# Fitting a minibinder to an Idiomarina DUF3293 protein

How do you hold on to a surface that mixes acidic, basic and nonpolar groups? Charged side chains are already well served by water, and a binder has to repay whatever solvation it takes away. That is the problem posed by our site on the DUF3293 domain-containing protein from Idiomarina.

Here is the target sequence: MIVDSELLKAYKNTNYTILARPELCVRIGEAELALREIYPGYSSFCIVTAYNPKSKKTPEADNRRASQRLLQRLKSMSDAHLCAKTVAEDPQQKWPDERGFLVANLSKQDALALGQEFSQHAIVWLQEPRFRAEILICDEV

And here is the starting design, an 82-residue minibinder: VIEWLYEAFRAIRRLFRRAEKNGDENLAAQLYAFYLRAIRLARAESRSSAFDDDDDDDDDDFWADARDFERDVKRFLEFLLQ

Predicted starting complex, target first:
Amino acid sequence: MIVDSELLKAYKNTNYTILARPELCVRIGEAELALREIYPGYSSFCIVTAYNPKSKKTPEADNRRASQRLLQRLKSMSDAHLCAKTVAEDPQQKWPDERGFLVANLSKQDALALGQEFSQHAIVWLQEPRFRAEILICDEV
Amino acid sequence: VIEWLYEAFRAIRRLFRRAEKNGDENLAAQLYAFYLRAIRLARAESRSSAFDDDDDDDDDDFWADARDFERDVKRFLEFLLQ
Repeated sequence: MIVDSELLKAYKNTNYTILARPELCVRIGEAELALREIYPGYSSFCIVTAYNPKSKKTPEADNRRASQRLLQRLKSMSDAHLCAKTVAEDPQQKWPDERGFLVANLSKQDALALGQEFSQHAIVWLQEPRFRAEILICDEV
Repeated sequence: VIEWLYEAFRAIRRLFRRAEKNGDENLAAQLYAFYLRAIRLARAESRSSAFDDDDDDDDDDFWADARDFERDVKRFLEFLLQ
């Protein structure tokens, strides 16, 4: 699986809204230090989605079913702490909003494996000390 | 519902991220402190506005903190603009 520079630019231009209270909004490269206050005691978070597998535009009904499978998958993982729903927004509105989840306490390896399970090219990773959002590529070894 | 609090939270967040991007560590630290105060107030406001219960001391503390925050934020922003 190869991620080209255009796909990386798309990730960097995406607005990630974390539906916490209050709402948090972050772009790749930005720190979201509020996560320490809202969800204390976690050293790392990830944002994962099941929308548009293989980065192919997918009908909303199929995306919602895949998102429900991801939710059930997360509930089955004893180490995963589901924190909030998320929305990824394309500011050029070429894509509909992509729903996802903010999850705490997964190892980086487990978060990457989860993204691969749902055919995602990348996940968003945020970790101490600043919880700066970064893209992790879900490539097979 | 305190609309100005949510507007202030969003503005401070935007300014904080700009200060970090520019490498302005002193400004970023000051904005971070306001950011955390705004978050704590927003979470307290959510609990207070959900119920009009009999816990009056919490409501008085919230409004005092909100007034102090508004005053401190306005003074800080005026300092930045001089």

Every structure and binding outcome here is a computational estimate, and none has been measured. Each step makes one or more replacements in the running best and is compared with it. Replacements always refer to the binder.

## 1. Y32V

We begin with Y32V in the binder's second helix, and it is predicted to stabilize the complex. The starting design has no reliably placed binding mode, whereas now V32 rests against target L33. A compact nonpolar group may fit beside that leucine more easily than a tyrosine ring. This becomes the running best.

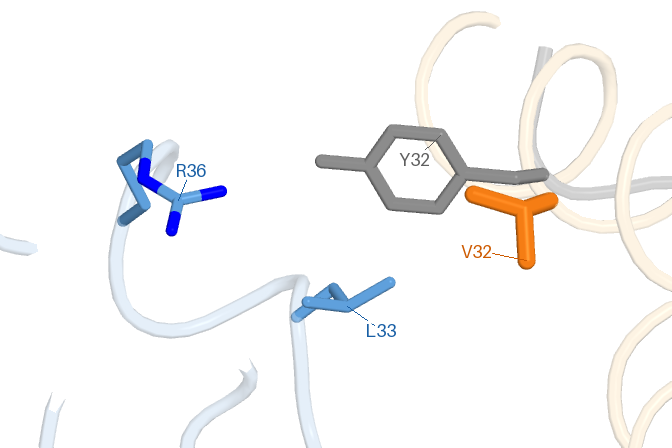
Y32V beside target L33 and R36, with the old side chain gray, the new one orange and target residues blue. Only one of the repeated predictions is pictured each time, with dashes for its possible hydrogen bonds; the discussion ignores those that don't recur across predictions.

## 2. S46D

With S46D, predicted affinity is about the same. The serine hydrogen-bonds to target R21, while the aspartate lies against it and forms a salt bridge. Trading one polar link for another may gain little once water is displaced, and we keep serine.

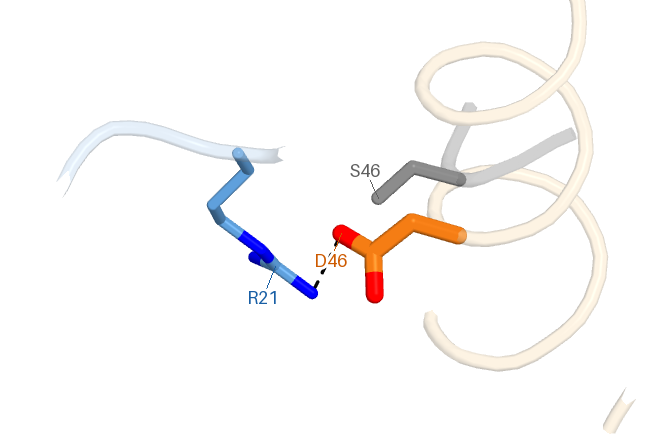
S46D next to target R21.

## 3. R43W

R43W is expected to reduce affinity. Binder R43 hydrogen-bonds to the backbone of target R21 and touches target I38, but with tryptophan the binding mode becomes uncertain. The rigid ring may be too bulky here, so arginine stays.

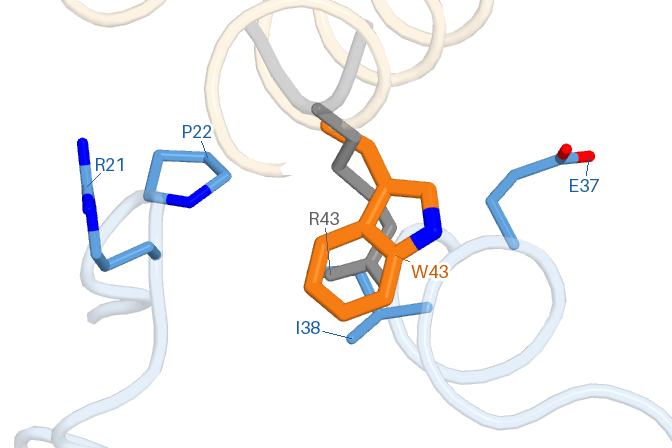
R43W with target R21, P22, E37 and I38.

## 4. S46E

For S46E, the predicted effect is neutral. Like aspartate, glutamate exchanges serine's hydrogen bond for packing and a salt bridge with target R21. The extra reach brings no evident benefit, and the running best stands.

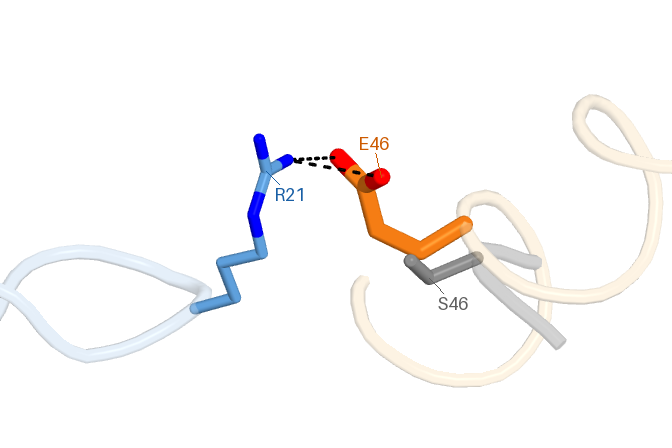
S46E beside target R21.

## 5. V32N

Next comes V32N, and the modelled interaction gets much weaker. Valine's contact with target L33 gives way to a complex that cannot be placed reliably. Asparagine is similar in size, so the likely trouble is a polar amide held against a leucine. We keep valine.

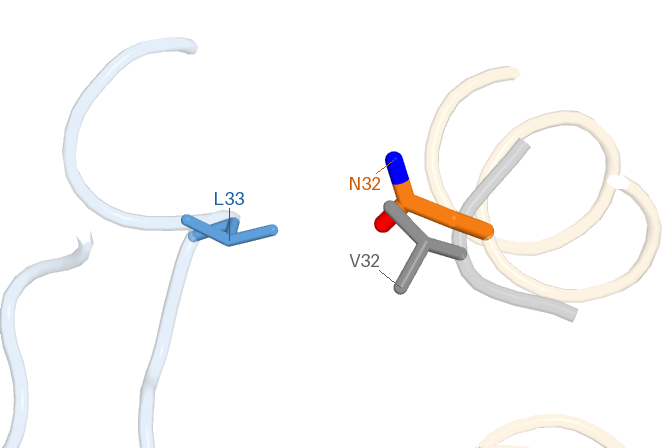
V32N next to target L33.

## 6. D53G

D53G leaves predicted affinity essentially unchanged. This position lies in the binder's acidic loop, where neither residue makes a lasting contact with the target. The replacement is set aside.

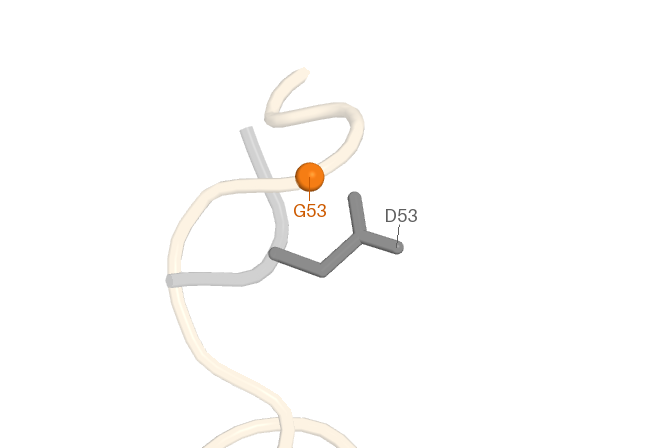
D53G, with no target residue near enough to draw.

## 7. I39V

I39V is predicted to stabilize the complex greatly. Both side chains, in the second helix, nestle among target P22, A34, E37 and I38, so the contacts alone do not explain the gain. Perhaps losing one carbon relieves crowding and lets the helix settle. V39 joins the running best.

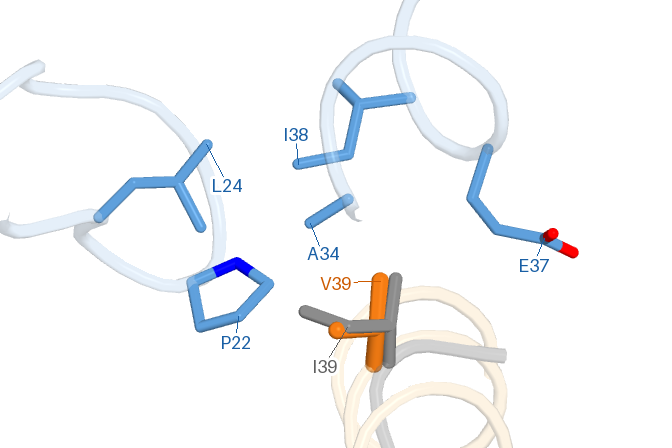
I39V among target P22, L24, A34, E37 and I38.

## 8. V32E+R37Q+R43L

Taken together, V32E+R37Q+R43L has little predicted effect. Binder E32 still touches target L33 and adds a salt bridge to target R130, which binder E20 gives up. Leucine at 43 removes a positive charge near target R21, but loses the backbone hydrogen bond and only grazes the surface. Binder position 37 stays out of contact.

Elsewhere, binder E20, Y35 and L36 gain contacts with target A31, E32 and A34, respectively. Gains and losses may cancel, and nothing is carried forward.

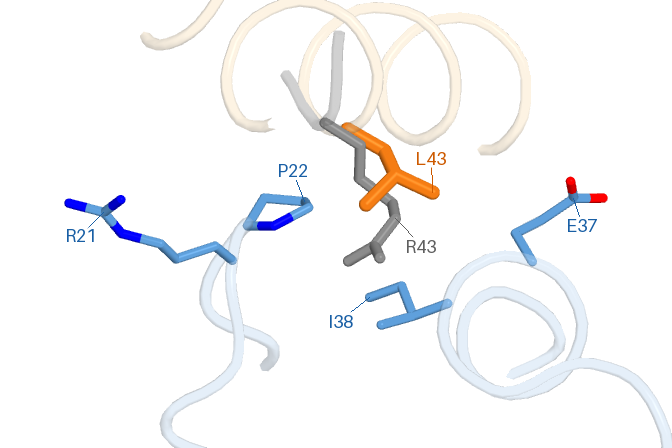
R43L with target R21, P22, E37 and I38.

## 9. R40M

The predicted effect of R40M is strongly negative. Binder R40 lies along target E37 and forms a salt bridge with it, while methionine hardly reaches that residue. A long side chain seems insufficient without the positive charge, so arginine stays.

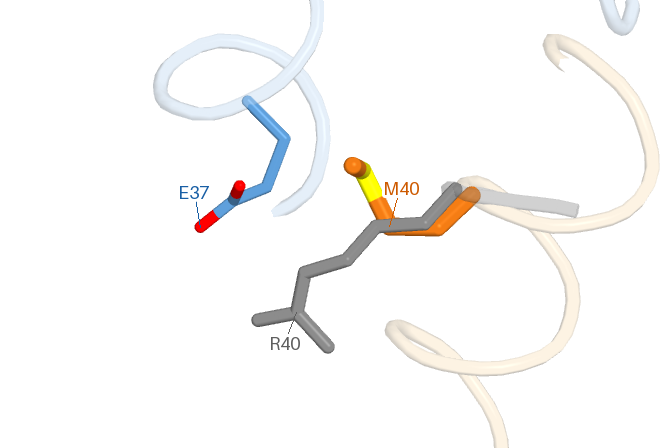
R40M beside target E37.

## 10. R13K+V32E+E45H

With R13K+V32E+E45H, predicted affinity is far lower. In the first helix, binder R13 hydrogen-bonds to the backbone of target E23. Lysine instead pairs with target E32, and binder R17 loses both that partner and its hydrogen bond to the backbone of target A31.

The binder's own E32 again contacts target L33 and R130, and position 45 has no stable contact either way. Disturbing R17 is a plausible cause, though this step cannot separate the replacements. We keep none.

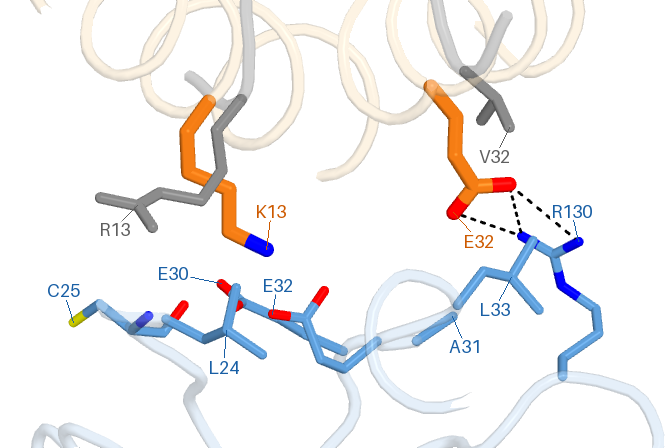
R13K and V32E with target residues including C25, A31, E32, L33 and R130.

## 11. R13K+V32E+L36V

R13K+V32E+L36V is predicted to destabilize the complex severely. Beforehand, binder R13 holds the backbone of target E23, and binder V32 and L36 both lean on target L33. Afterward, there is no dependable binding mode to inspect. Changing both of those partners of L33 could contribute, but so could the lysine. The running best stands.

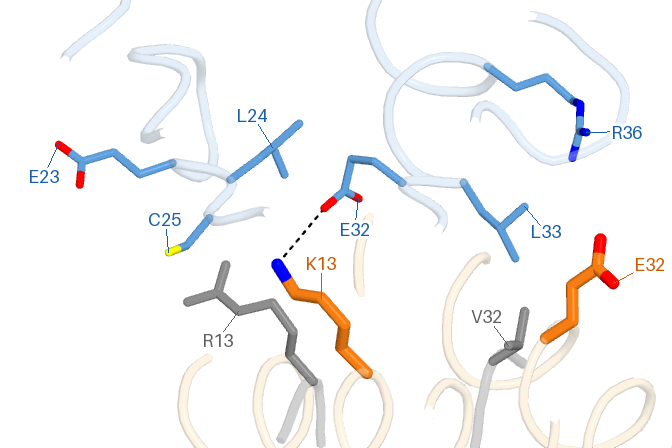
R13K and V32E with target residues including E23, C25, E32 and L33.

## 12. D53G

D53G now appears in the design carrying V39, and the modelled interaction holds steady. Neither aspartate nor glycine engages the target consistently from this loop position. Aspartate remains.

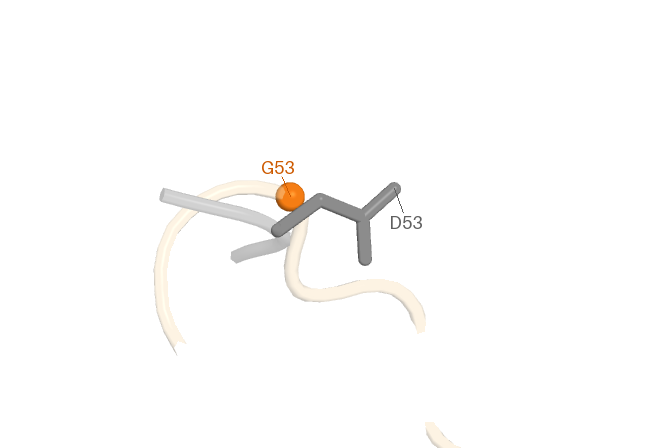
D53G, with no target residue within drawing range.

## 13. F9M

F9M is expected to reduce affinity sharply. Both residues touch target P22, but the neighbors along the first helix rearrange. Binder R13 pairs with target E32, while binder R17 loses that salt bridge and its hydrogen bonds to the backbone of target C25 and A31. A flat aromatic ring against proline may position this helix better than flexible methionine can. We keep F9.

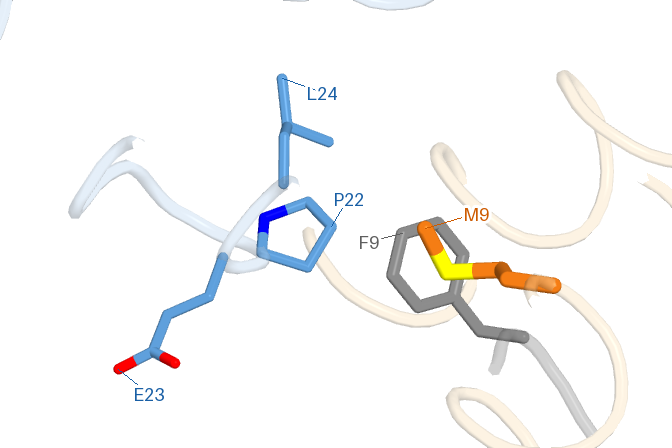
F9M near target P22, E23 and L24.

## 14. R13K

R13K alone makes the modelled interaction weaker. Lysine exchanges the hydrogen bond to the backbone of target E23 for one to target C25, and forms a salt bridge with target E32. Once more, binder R17 loses target A31 and E32.

The charge is conserved, yet lysine appears to compete with its neighbor for the same glutamate. That may account for part of the losses in steps 10 and 11. Arginine stays.

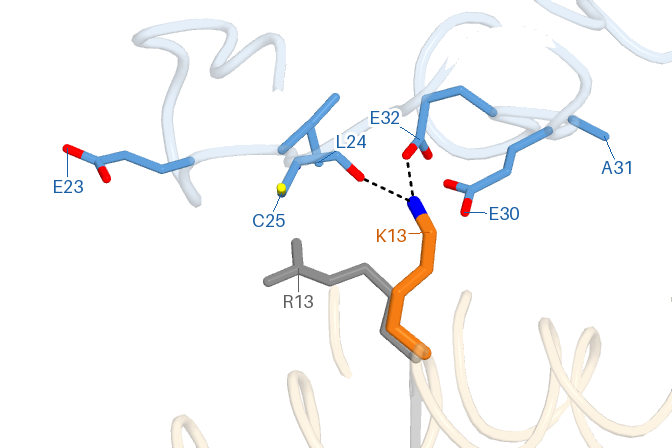
R13K with target residues including E23, C25, A31 and E32.

## 15. R13E+V39D+A42K

For R13E+V39D+A42K, the predicted effect is heavily negative. Binder R13 had held the backbone of target E23, V39 had sat among target P22, A34, E37 and I38, and A42 had touched target P22. Now the complex has no clear arrangement.

We have reversed a charge near target glutamates and put charges at two nonpolar contacts. Any of these could be costly, and all are dropped.

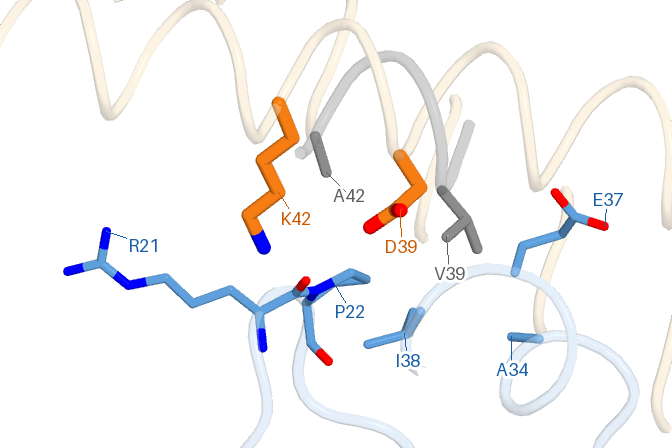
V39D and A42K with target R21, P22, A34, E37 and I38.

## 16. V32E+R43L+E78R

Predicted affinity barely moves with V32E+R43L+E78R. Binder E32 keeps the contact with target L33 and adds the bridge to target R130. L43 sheds arginine's hydrogen bond and its like-charge approach to target R21, but only brushes the surface, and binder V39 loses touch with target I38. Position 78, in the third helix, remains out of contact. This looks like another even trade, and the running best stands.

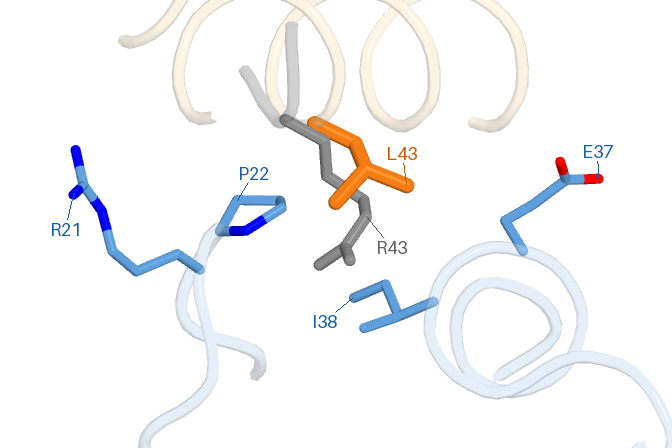
R43L near target R21, P22, E37 and I38.

## 17. V32E+A42I+R43L

V32E+A42I+R43L is expected to enhance affinity. Binder E32 again contacts target L33 and takes over target R130 from binder E20. I42 offers target P22 more nonpolar surface than alanine did. This time L43, in place of arginine's contacts with target R21 and I38, settles firmly against target E37 and I38.

Binder Y6 also gains a hydrogen bond to target R21, while binder R13 and Y35 come to rest on target C25 and E32. Comparison with steps 8 and 16 suggests that I42 helps seat the helix, though it is never tested alone. All three replacements enter the running best.

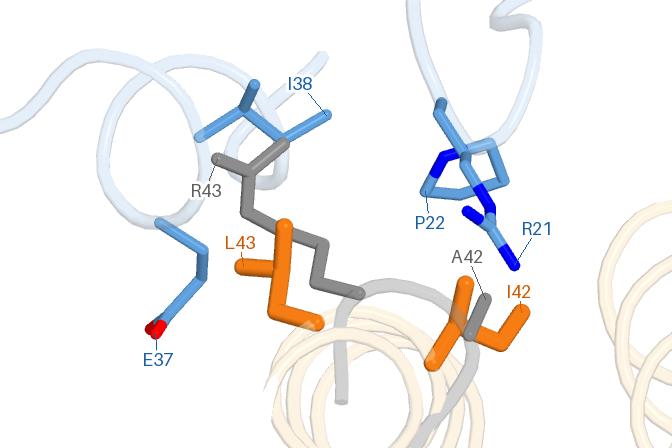
R43L and A42I with target R21, P22, E37 and I38.

## 18. S48A

S48A is predicted to leave the complex about as stable as before. At this point in the second helix, neither serine nor alanine has a steady partner on the target. We retain serine.

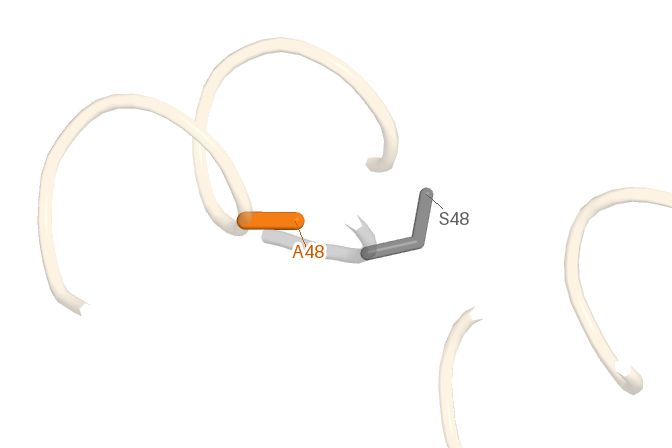
S48A, with no target residue close enough to show.

## 19. E20H+E32I+I42V

With E20H+E32I+I42V, the modelled interaction gets far weaker. Histidine gives up binder E20's salt bridge to target R132 and its hydrogen bond to the backbone of target A31. I32 still touches target L33 but cannot pair with target R130. V42 keeps the contact with target P22 and adds one with target R21.

Binder R17 gains packing against target C25 but loses target A31 and E32, and binder L36 loses target A34. The broken polar network is a likely cause, though no single replacement can be blamed. None is kept.

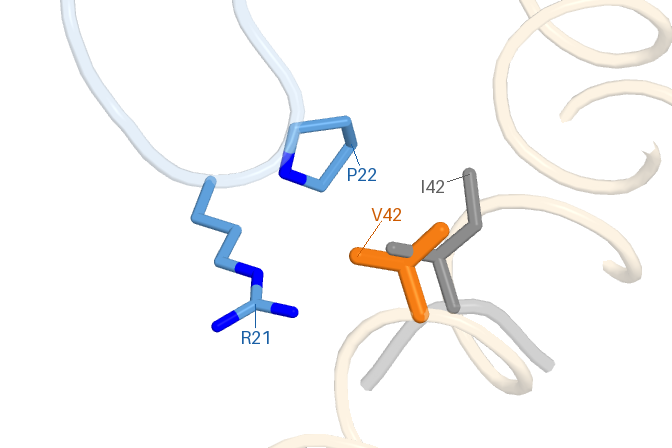
I42V beside target R21 and P22.

## What this target asks of a binder

The best design overall comes from step 17 and differs from the start by Y32E+I39V+A42I+R43L. Its predicted affinity is far higher, and its interface is modelled with confidence.

Here is its sequence: VIEWLYEAFRAIRRLFRRAEKNGDENLAAQLEAFYLRAVRLILAESRSSAFDDDDDDDDDDFWADARDFERDVKRFLEFLLQ

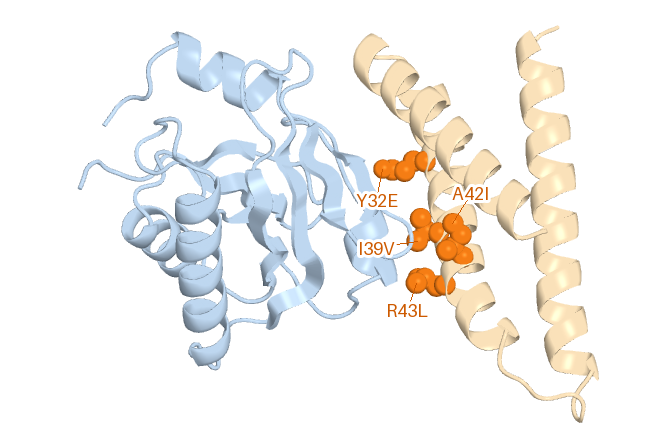
The whole final complex, with the target pale blue, the binder pale orange and side chains that differ from the start as orange spheres.

The predictions favor a largely nonpolar center built on the binder's second helix. They favor valine over isoleucine at 39, among target P22, A34, E37 and I38. Around it sit binder L36 against target L33 and A34, Y35 against target E32 and A34, and the jointly introduced I42 and L43 against target P22 and I38, respectively. Binder position 32 accepts valine beside target L33 or, in combination, a glutamate that also reaches target R130.

Around that center, they favor well-placed charges. Binder R40 pairs with target E37, R17 with target E30 and E32, and E20 with target R132. Aromatic F9 on target P22 and arginine at 13 both appear to keep binder R17 in place. Binder Y6, E45 and S46 give target R21 polar partners, although an acid at 46 brings no predicted gain, and neither do the replacements at the noncontacting positions 48 and 53.

The predictions argue against tyrosine or asparagine at binder position 32, tryptophan at 43, methionine at 9 or 40, and lysine at 13. With less certainty, they also disfavor charges at 39 and 42 and the loss of the acids at 20 and 32. Above all, they favor leaving binder R17 its hold on target A31 and E32, since predicted affinity falls in every step where those contacts are seen to break.